Designing a minibinder against a Sphingobacteriaceae sigma-70 factor

The target was an RNA polymerase sigma-70 factor from Sphingobacteriaceae, or possibly one domain of it: MIAKSSYSDQELIAFLKADQAFAFNEIYDRYWKTLFGISYNRLKDIQAAEDVVHDVLLSIWNNRDRLEIINLKAYLATATKYMILRKLRKEQHQMSYLQDLKGVPEAESASLEDRLHYKNILLMLEEEIDCLPEKCKLVFKYSRTENLSIKEIADKLEISSSTVENHLNKALGRLRLVLKHANTTLFSFFL

The starting design was a 65-residue minibinder: MDSAEFIFRLLLALVEEAIPGFPPDDREDAIDILTDEFRRNPDNPEEVLSLIFFFLDDDDDDDDR

The site was mostly helical. Binder helix 1 lay against a hydrophobic surface including target Ile129, Phe140 and Leu175, bordered by Arg144 and Arg176. Helix 2 ran along target Tyr82, Leu85 and Arg89, while helix 3 reached from target Lys81 across to Tyr118 and Leu122. All structures and binding outcomes here were predicted by computation, and none was measured in an experiment.

Trial 1 made Phe54 to Trp and Asp61 to Trp in the binder, and predicted binding went up. Trp54 kept much of the old packing, traded target Ile38 for Leu85 and added a backbone hydrogen bond to Lys81. Asp61 had lacked a steady partner, whereas Trp61 lay against target Tyr31, Thr34, Leu35, Lys73 and Ala77 and hydrogen bonded to the Lys73 backbone. Covering that patch with a large ring plausibly helped, though neither mutation was tested alone. Both were carried forward.

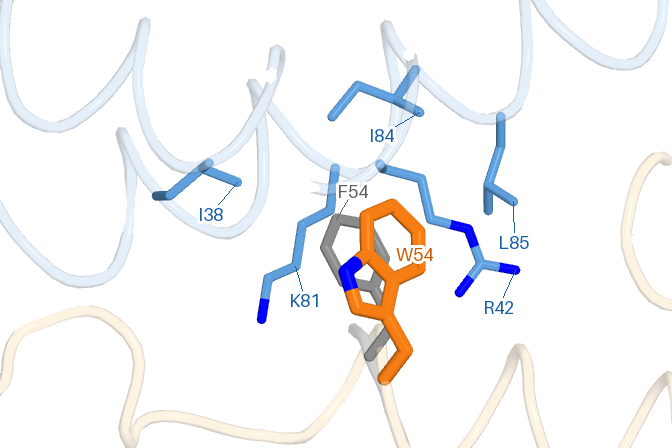
Phe54 to Trp, with the old side chain gray, the new one orange, and target Ile38, Arg42, Lys81, Ile84 and Leu85 blue. Dashes in these pictures mark polar contacts in a single prediction; only those that persist from model to model count as bonds in the text.

Trial 2 combined Pro23 to Tyr with Phe55 to Met, and the predicted consequence was greatly weakened binding. Position 23 moved from target Leu67 to Ala79. Met55 still reached target Lys81 and Leu85 but lost Thr78 and Tyr82, suggesting that a flexible chain filled this space less well than a ring. Binder Asp29 also lost its salt bridge to target Arg89. Neither mutation was kept.

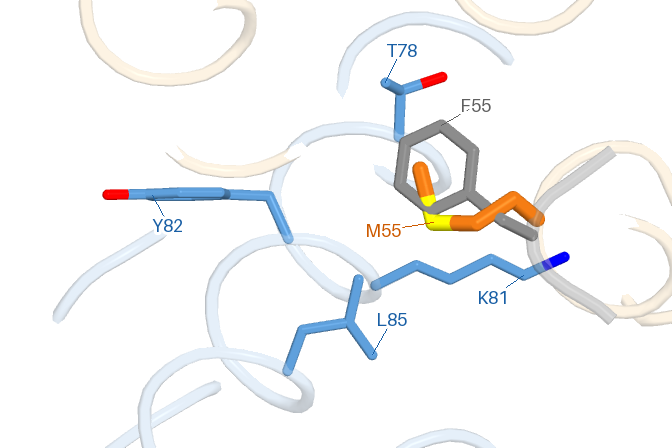
Phe55 to Met, beside target Thr78, Lys81, Tyr82 and Leu85.

When trial 3 introduced Arg40 to Lys, modelled binding stayed about the same. Arginine had packed against target Gln92 and hydrogen bonded to it, while lysine only grazed it. Either that bond mattered little or a new salt bridge from binder Asp29 to target Arg86 compensated. Arg40 stayed.

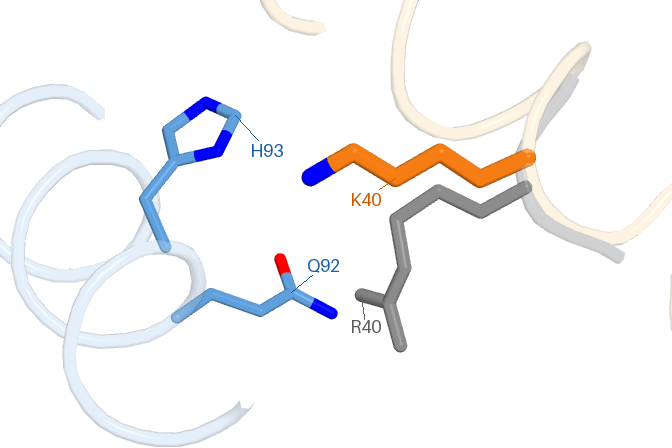
Arg40 to Lys, near target Gln92 and His93.

Trial 4 assessed Leu11 to Ile, and the binder was predicted to underperform the running best. Leucine had rested on target Leu125 and Leu179, but isoleucine found no steady contact. Branching closer to the backbone probably suited this helical position less well, despite the identical size. New packing by binder Leu14 and Ile19 did not make up the difference, and Leu11 was retained.

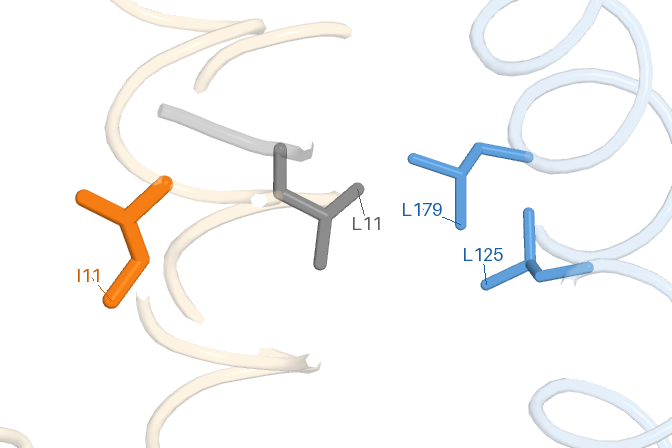
Leu11 to Ile, with target Leu125 and Leu179.

In trial 5, predicted affinity following Arg9 to Gln and Asp64 to Ala turned out higher. Arg9 had leaned on target Phe140, whereas Gln9 packed against target Arg144 and formed hydrogen bonds with it. Ala64 settled against target Gly37, where aspartate had made no lasting contact. Removing a positive charge near an arginine could have helped, as could fitting a methyl group against a glycine. Both mutations joined the running best.

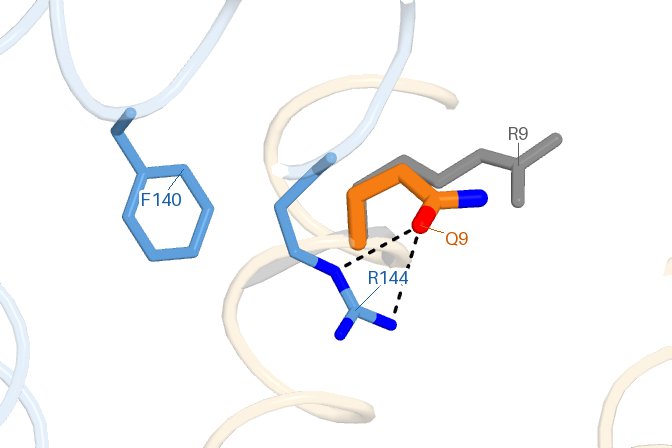
Arg9 to Gln, beside target Phe140 and Arg144.

Trial 6 made Ala30 to Gly and Phe55 to Lys, and predicted binding went down sharply. Both original residues had touched target Tyr82, but the variant could not be placed reliably, so its contacts were unknown. Glycine may have loosened helix 2, and lysine may have brought an unwelcome charge beside target Lys81. The pair was discarded.

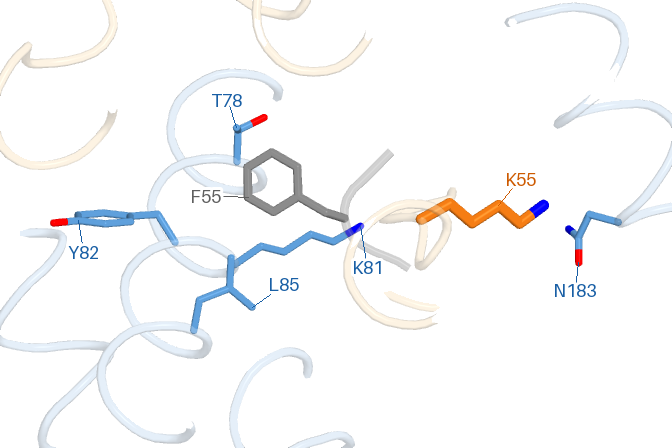
Phe55 to Lys, with the variant laid onto the earlier pose, among target Thr78, Lys81, Tyr82 and Leu85.

Trial 7 changed Leu49 to Ala, and the computed consequence was stronger binding. Leucine had packed against target Tyr118 and Leu122, while alanine only brushed Leu122, so the contacts did not explain the gain. Relief of crowding or alanine's preference for helices might have contributed. Ala49 was carried forward.

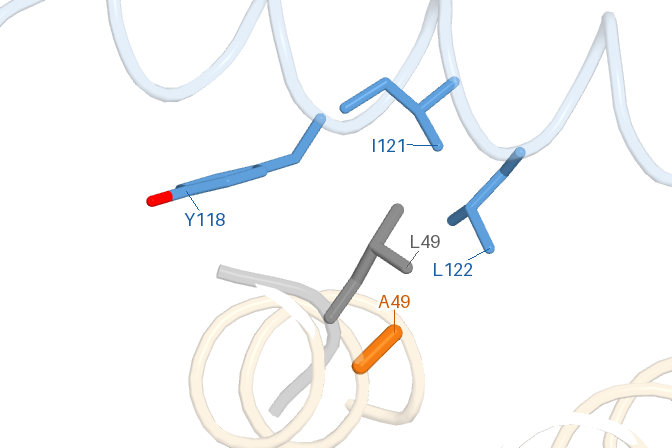
Leu49 to Ala, facing target Tyr118, Ile121 and Leu122.

When trial 8 introduced Leu12 to Asp and Trp54 to Tyr, modelled binding weakened greatly. Leu12 had scarcely reached target Arg144, whereas Trp54 had sat among target Arg42, Lys81, Ile84 and Leu85. No trustworthy arrangement emerged for the variant. The smaller, more polar ring may have fitted poorly, or aspartate may have destabilized helix 1. Neither was kept.

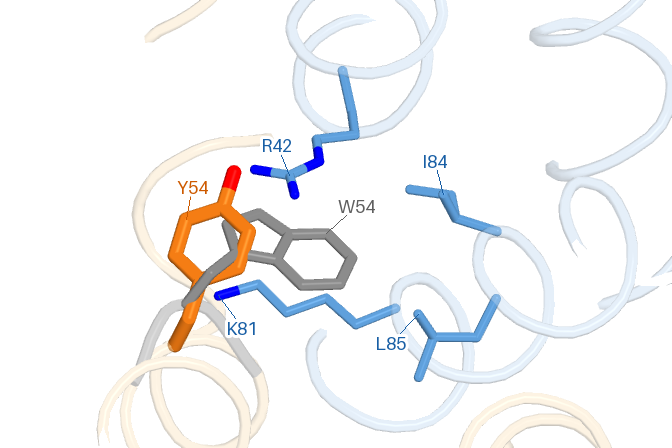
Trp54 to Tyr, with the variant superimposed on the earlier pose, among target Arg42, Lys81, Ile84 and Leu85.

Trial 9 assessed Pro23 to Glu with Ala30 to Pro, and the prediction fell far below the running best. Pro23 had contacted target Asn63 and Leu67, but glutamate merely skimmed Arg66. Pro30 still touched target Tyr82, although binder Asp26 lost its packing and hydrogen bond there. Proline cannot donate a backbone hydrogen bond and may have distorted helix 2. Both mutations were dropped.

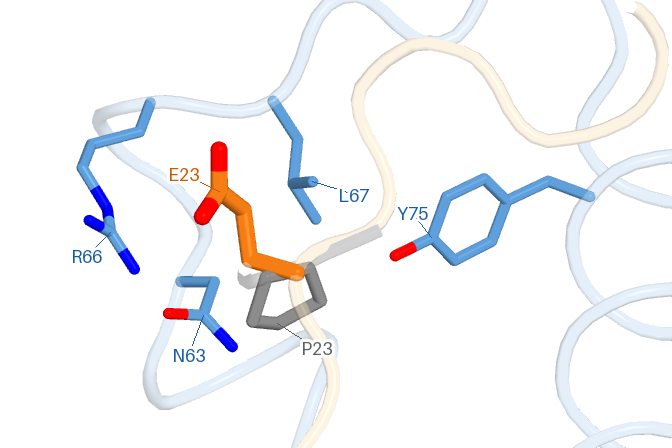
Pro23 to Glu, near target Asn63, Arg66, Leu67 and Tyr75.

In trial 10, predicted affinity following Phe55 to Lys and Asp57 to Trp turned out much lower. Phe55 had nestled among target Thr78, Lys81, Tyr82 and Leu85, and Asp57 had hydrogen bonded to target Lys81 and Asn183. Neither replacement held a steady contact, and the binder adopted a different pose. A charge at position 55 was again a possible cause. The running best was unchanged.

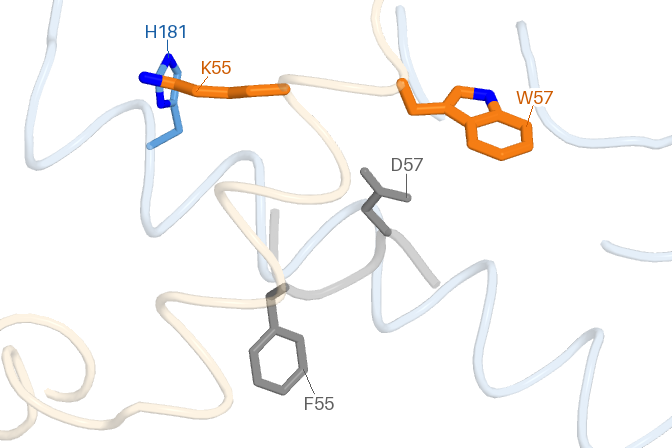
Asp57 to Trp and Phe55 to Lys, with the old binder laid onto the new pose and target His181 drawn.

Trial 11 made Gln9 to Asp and Phe55 to Trp, and computed binding dropped steeply. Position 9 switched its hydrogen bond from target Arg144 to Thr145, while Trp55 touched the same residues as phenylalanine. These contacts did not readily explain so large a loss, though a bulkier ring can keep its neighbors and still fit them less well. Neither mutation was retained.

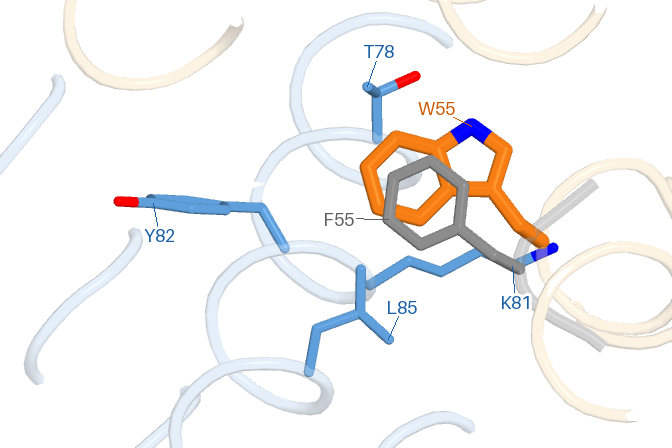
Phe55 to Trp, among target Thr78, Lys81, Tyr82 and Leu85.

Trial 12 paired Leu11 to Phe with Phe55 to Leu, and the predicted result was much weaker binding. Position 11 went from grazing target Leu125 to packing against Leu122, Leu125 and Leu175, but binder Leu10 lost its hold on target Leu175. Leu55 no longer reached target Tyr82. The added ring may have displaced its neighbor, and the removed ring may have cost useful aromatic packing. The pair was set aside.

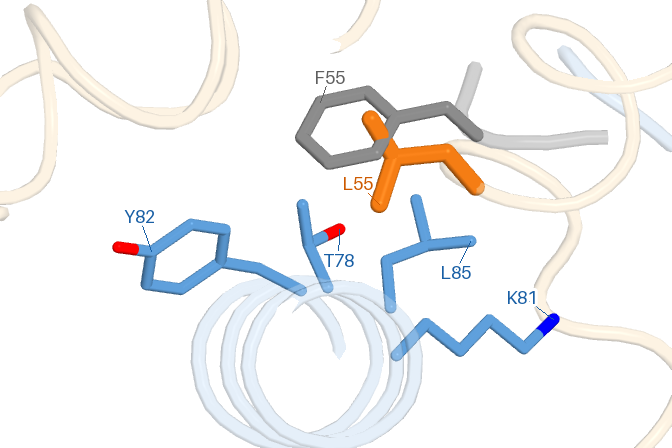
Phe55 to Leu, with target Thr78, Lys81, Tyr82 and Leu85.

When trial 13 introduced Ser3 to Arg and Pro23 to Leu, modelled binding improved. Serine had hardly reached target Glu126, whereas the long, positive arginine formed a salt bridge with target Asp130. Leu23 kept target Asn63 and Leu67 and added Arg66. Salt bridges also appeared from binder Asp29 to target Arg86 and from binder Glu46 to target Lys119. Charge pairing, fuller loop packing or both could have been responsible, and both mutations were kept.

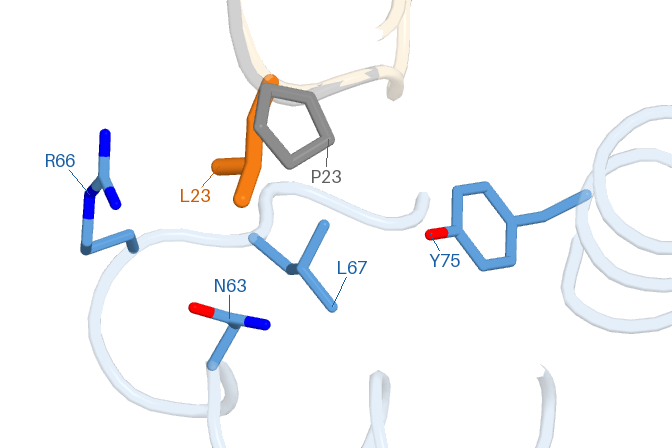
Pro23 to Leu, beside target Asn63, Arg66, Leu67 and Tyr75.

Trial 14 assessed Ile33 to Asp, and the binder was predicted to trail the running best by a wide margin. Isoleucine had packed against target Tyr82, Leu85, Arg86 and Arg89. Aspartate replaced this with a hydrogen bond to Tyr82 and a salt bridge to Arg89, while binder Asp26 and Asp29 lost contacts with that tyrosine. The new polar bonds apparently could not repay the lost packing and the cost of stripping water from a charge. Ile33 stayed.

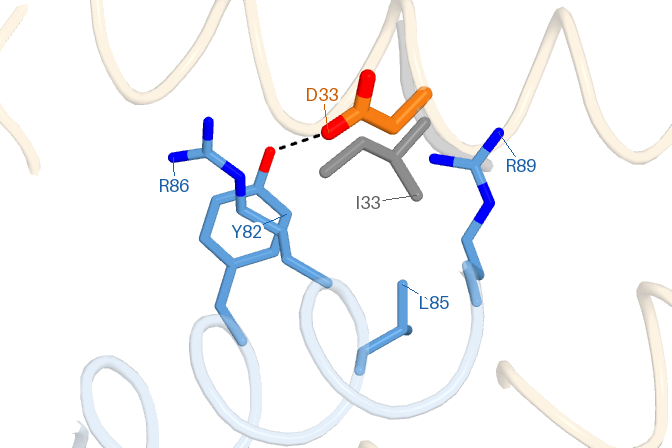
Ile33 to Asp, against target Tyr82, Leu85, Arg86 and Arg89.

In trial 15, computed affinity following Phe55 to Gly and Trp61 to Asn turned out far lower. The mutations removed the rings that had covered the patches around target Tyr82 and Tyr31, and the variant had no dependable placement. Lost hydrophobic packing was a likely cause, though each position's share was unknown. Both rings were retained.

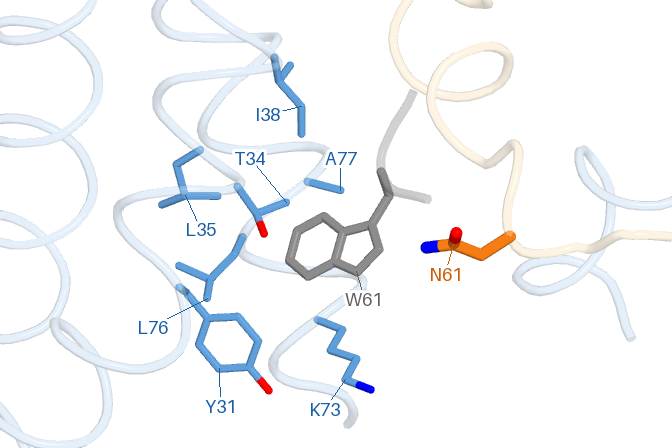
Trp61 to Asn, with the variant overlaid on the earlier pose, near target Tyr31, Thr34, Leu35, Lys73 and Ala77.

Trial 16 made Leu10 to Phe and Glu17 to Asp, and predicted binding stayed roughly level. Phe10 kept target Ile129, Phe140 and Leu175 and added Leu132. Asp17 preserved the salt bridge to target Arg176 and touched Phe190. Each position kept its chemical character, which may explain the tolerance. Neither mutation was adopted.

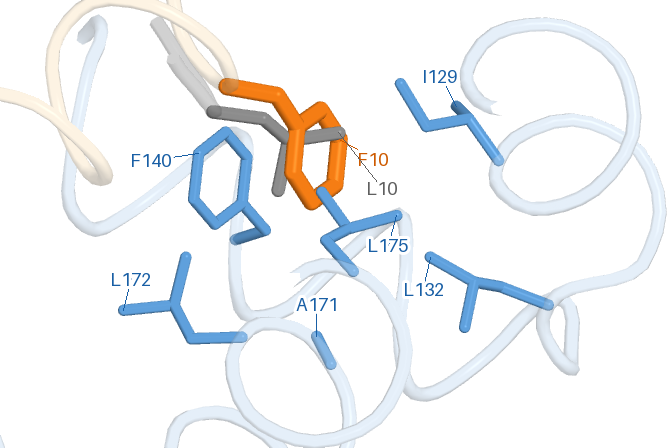
Leu10 to Phe, among target Ile129, Leu132, Phe140 and Leu175.

Trial 17 combined Arg40 to Lys with Asp63 to Arg, and the expected consequence was largely preserved binding. Position 40 exchanged a glancing contact with target Gln92 for one with Leu98. Position 63, previously without a steady partner, just reached target Asp114. Both seemed too peripheral to matter much, and the running best stood.

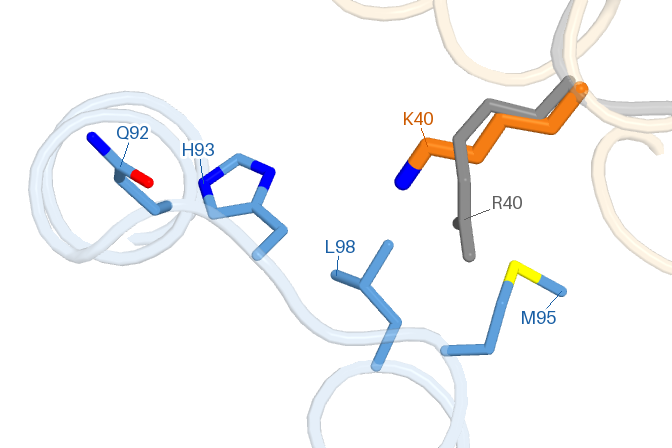
Arg40 to Lys, near target Gln92, His93, Met95 and Leu98.

When trial 18 introduced Ile7 to Gln and Ala64 to Met, modelled binding stayed about the same. Gln7 traded target Ile129 for Leu122 and added a hydrogen bond to Glu126. Met64 kept target Thr34 and exchanged Gly37 for Tyr31. Binder Arg3 lost its salt bridge to target Asp130, so gains and losses may have cancelled. Neither mutation was carried forward.

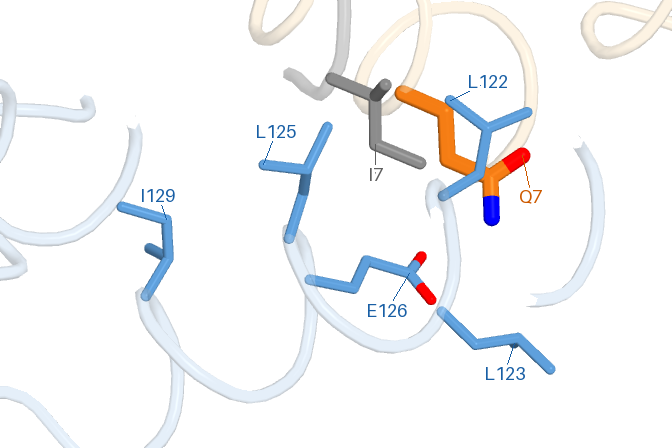
Ile7 to Gln, beside target Leu122, Leu125, Glu126 and Ile129.

The best design overall came from trial 13: MDRAEFIFQLLLALVEEAIPGFLPDDREDAIDILTDEFRRNPDNPEEVASLIFWFLDDDDWDDAR

It carried Ser3 to Arg, Arg9 to Gln, Pro23 to Leu, Leu49 to Ala, Phe54 to Trp, Asp61 to Trp and Asp64 to Ala. It was predicted to bind far better than the start, with a confidently modelled interface.

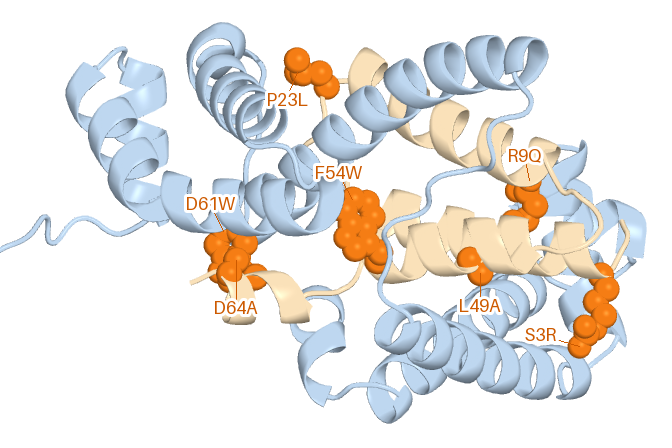
The whole final complex, with the target pale blue, the binder pale orange and side chains that differ from the start as orange spheres.

The predictions favored a hydrophobic center, with binder Ile33, Trp54 and Phe55 gathered around target Lys81, Tyr82 and Leu85, and binder Trp61 covering the patch near target Tyr31. Every variant that replaced Phe55 fared far worse, although each carried a second mutation. Single mutations supported isoleucine over aspartate at binder position 33, leucine over isoleucine at 11, and alanine over leucine at 49.

Around that center, the favored binder had a hydrophobic residue at 10, leucine at 23 and alanine at 30. Its polar residues complemented the target's charges: Arg3 met target Asp130, Gln9 and Glu16 met target Arg144, an acid at 17 met target Arg176, and Asp29 met target Arg86 and Arg89. Binder positions 7, 40, 63 and 64 appeared more forgiving. The predictions argued against trading central packing for charge and, on the weaker evidence of paired mutations, against glycine or proline at 30 and against combining aspartate at 12 with tyrosine at 54.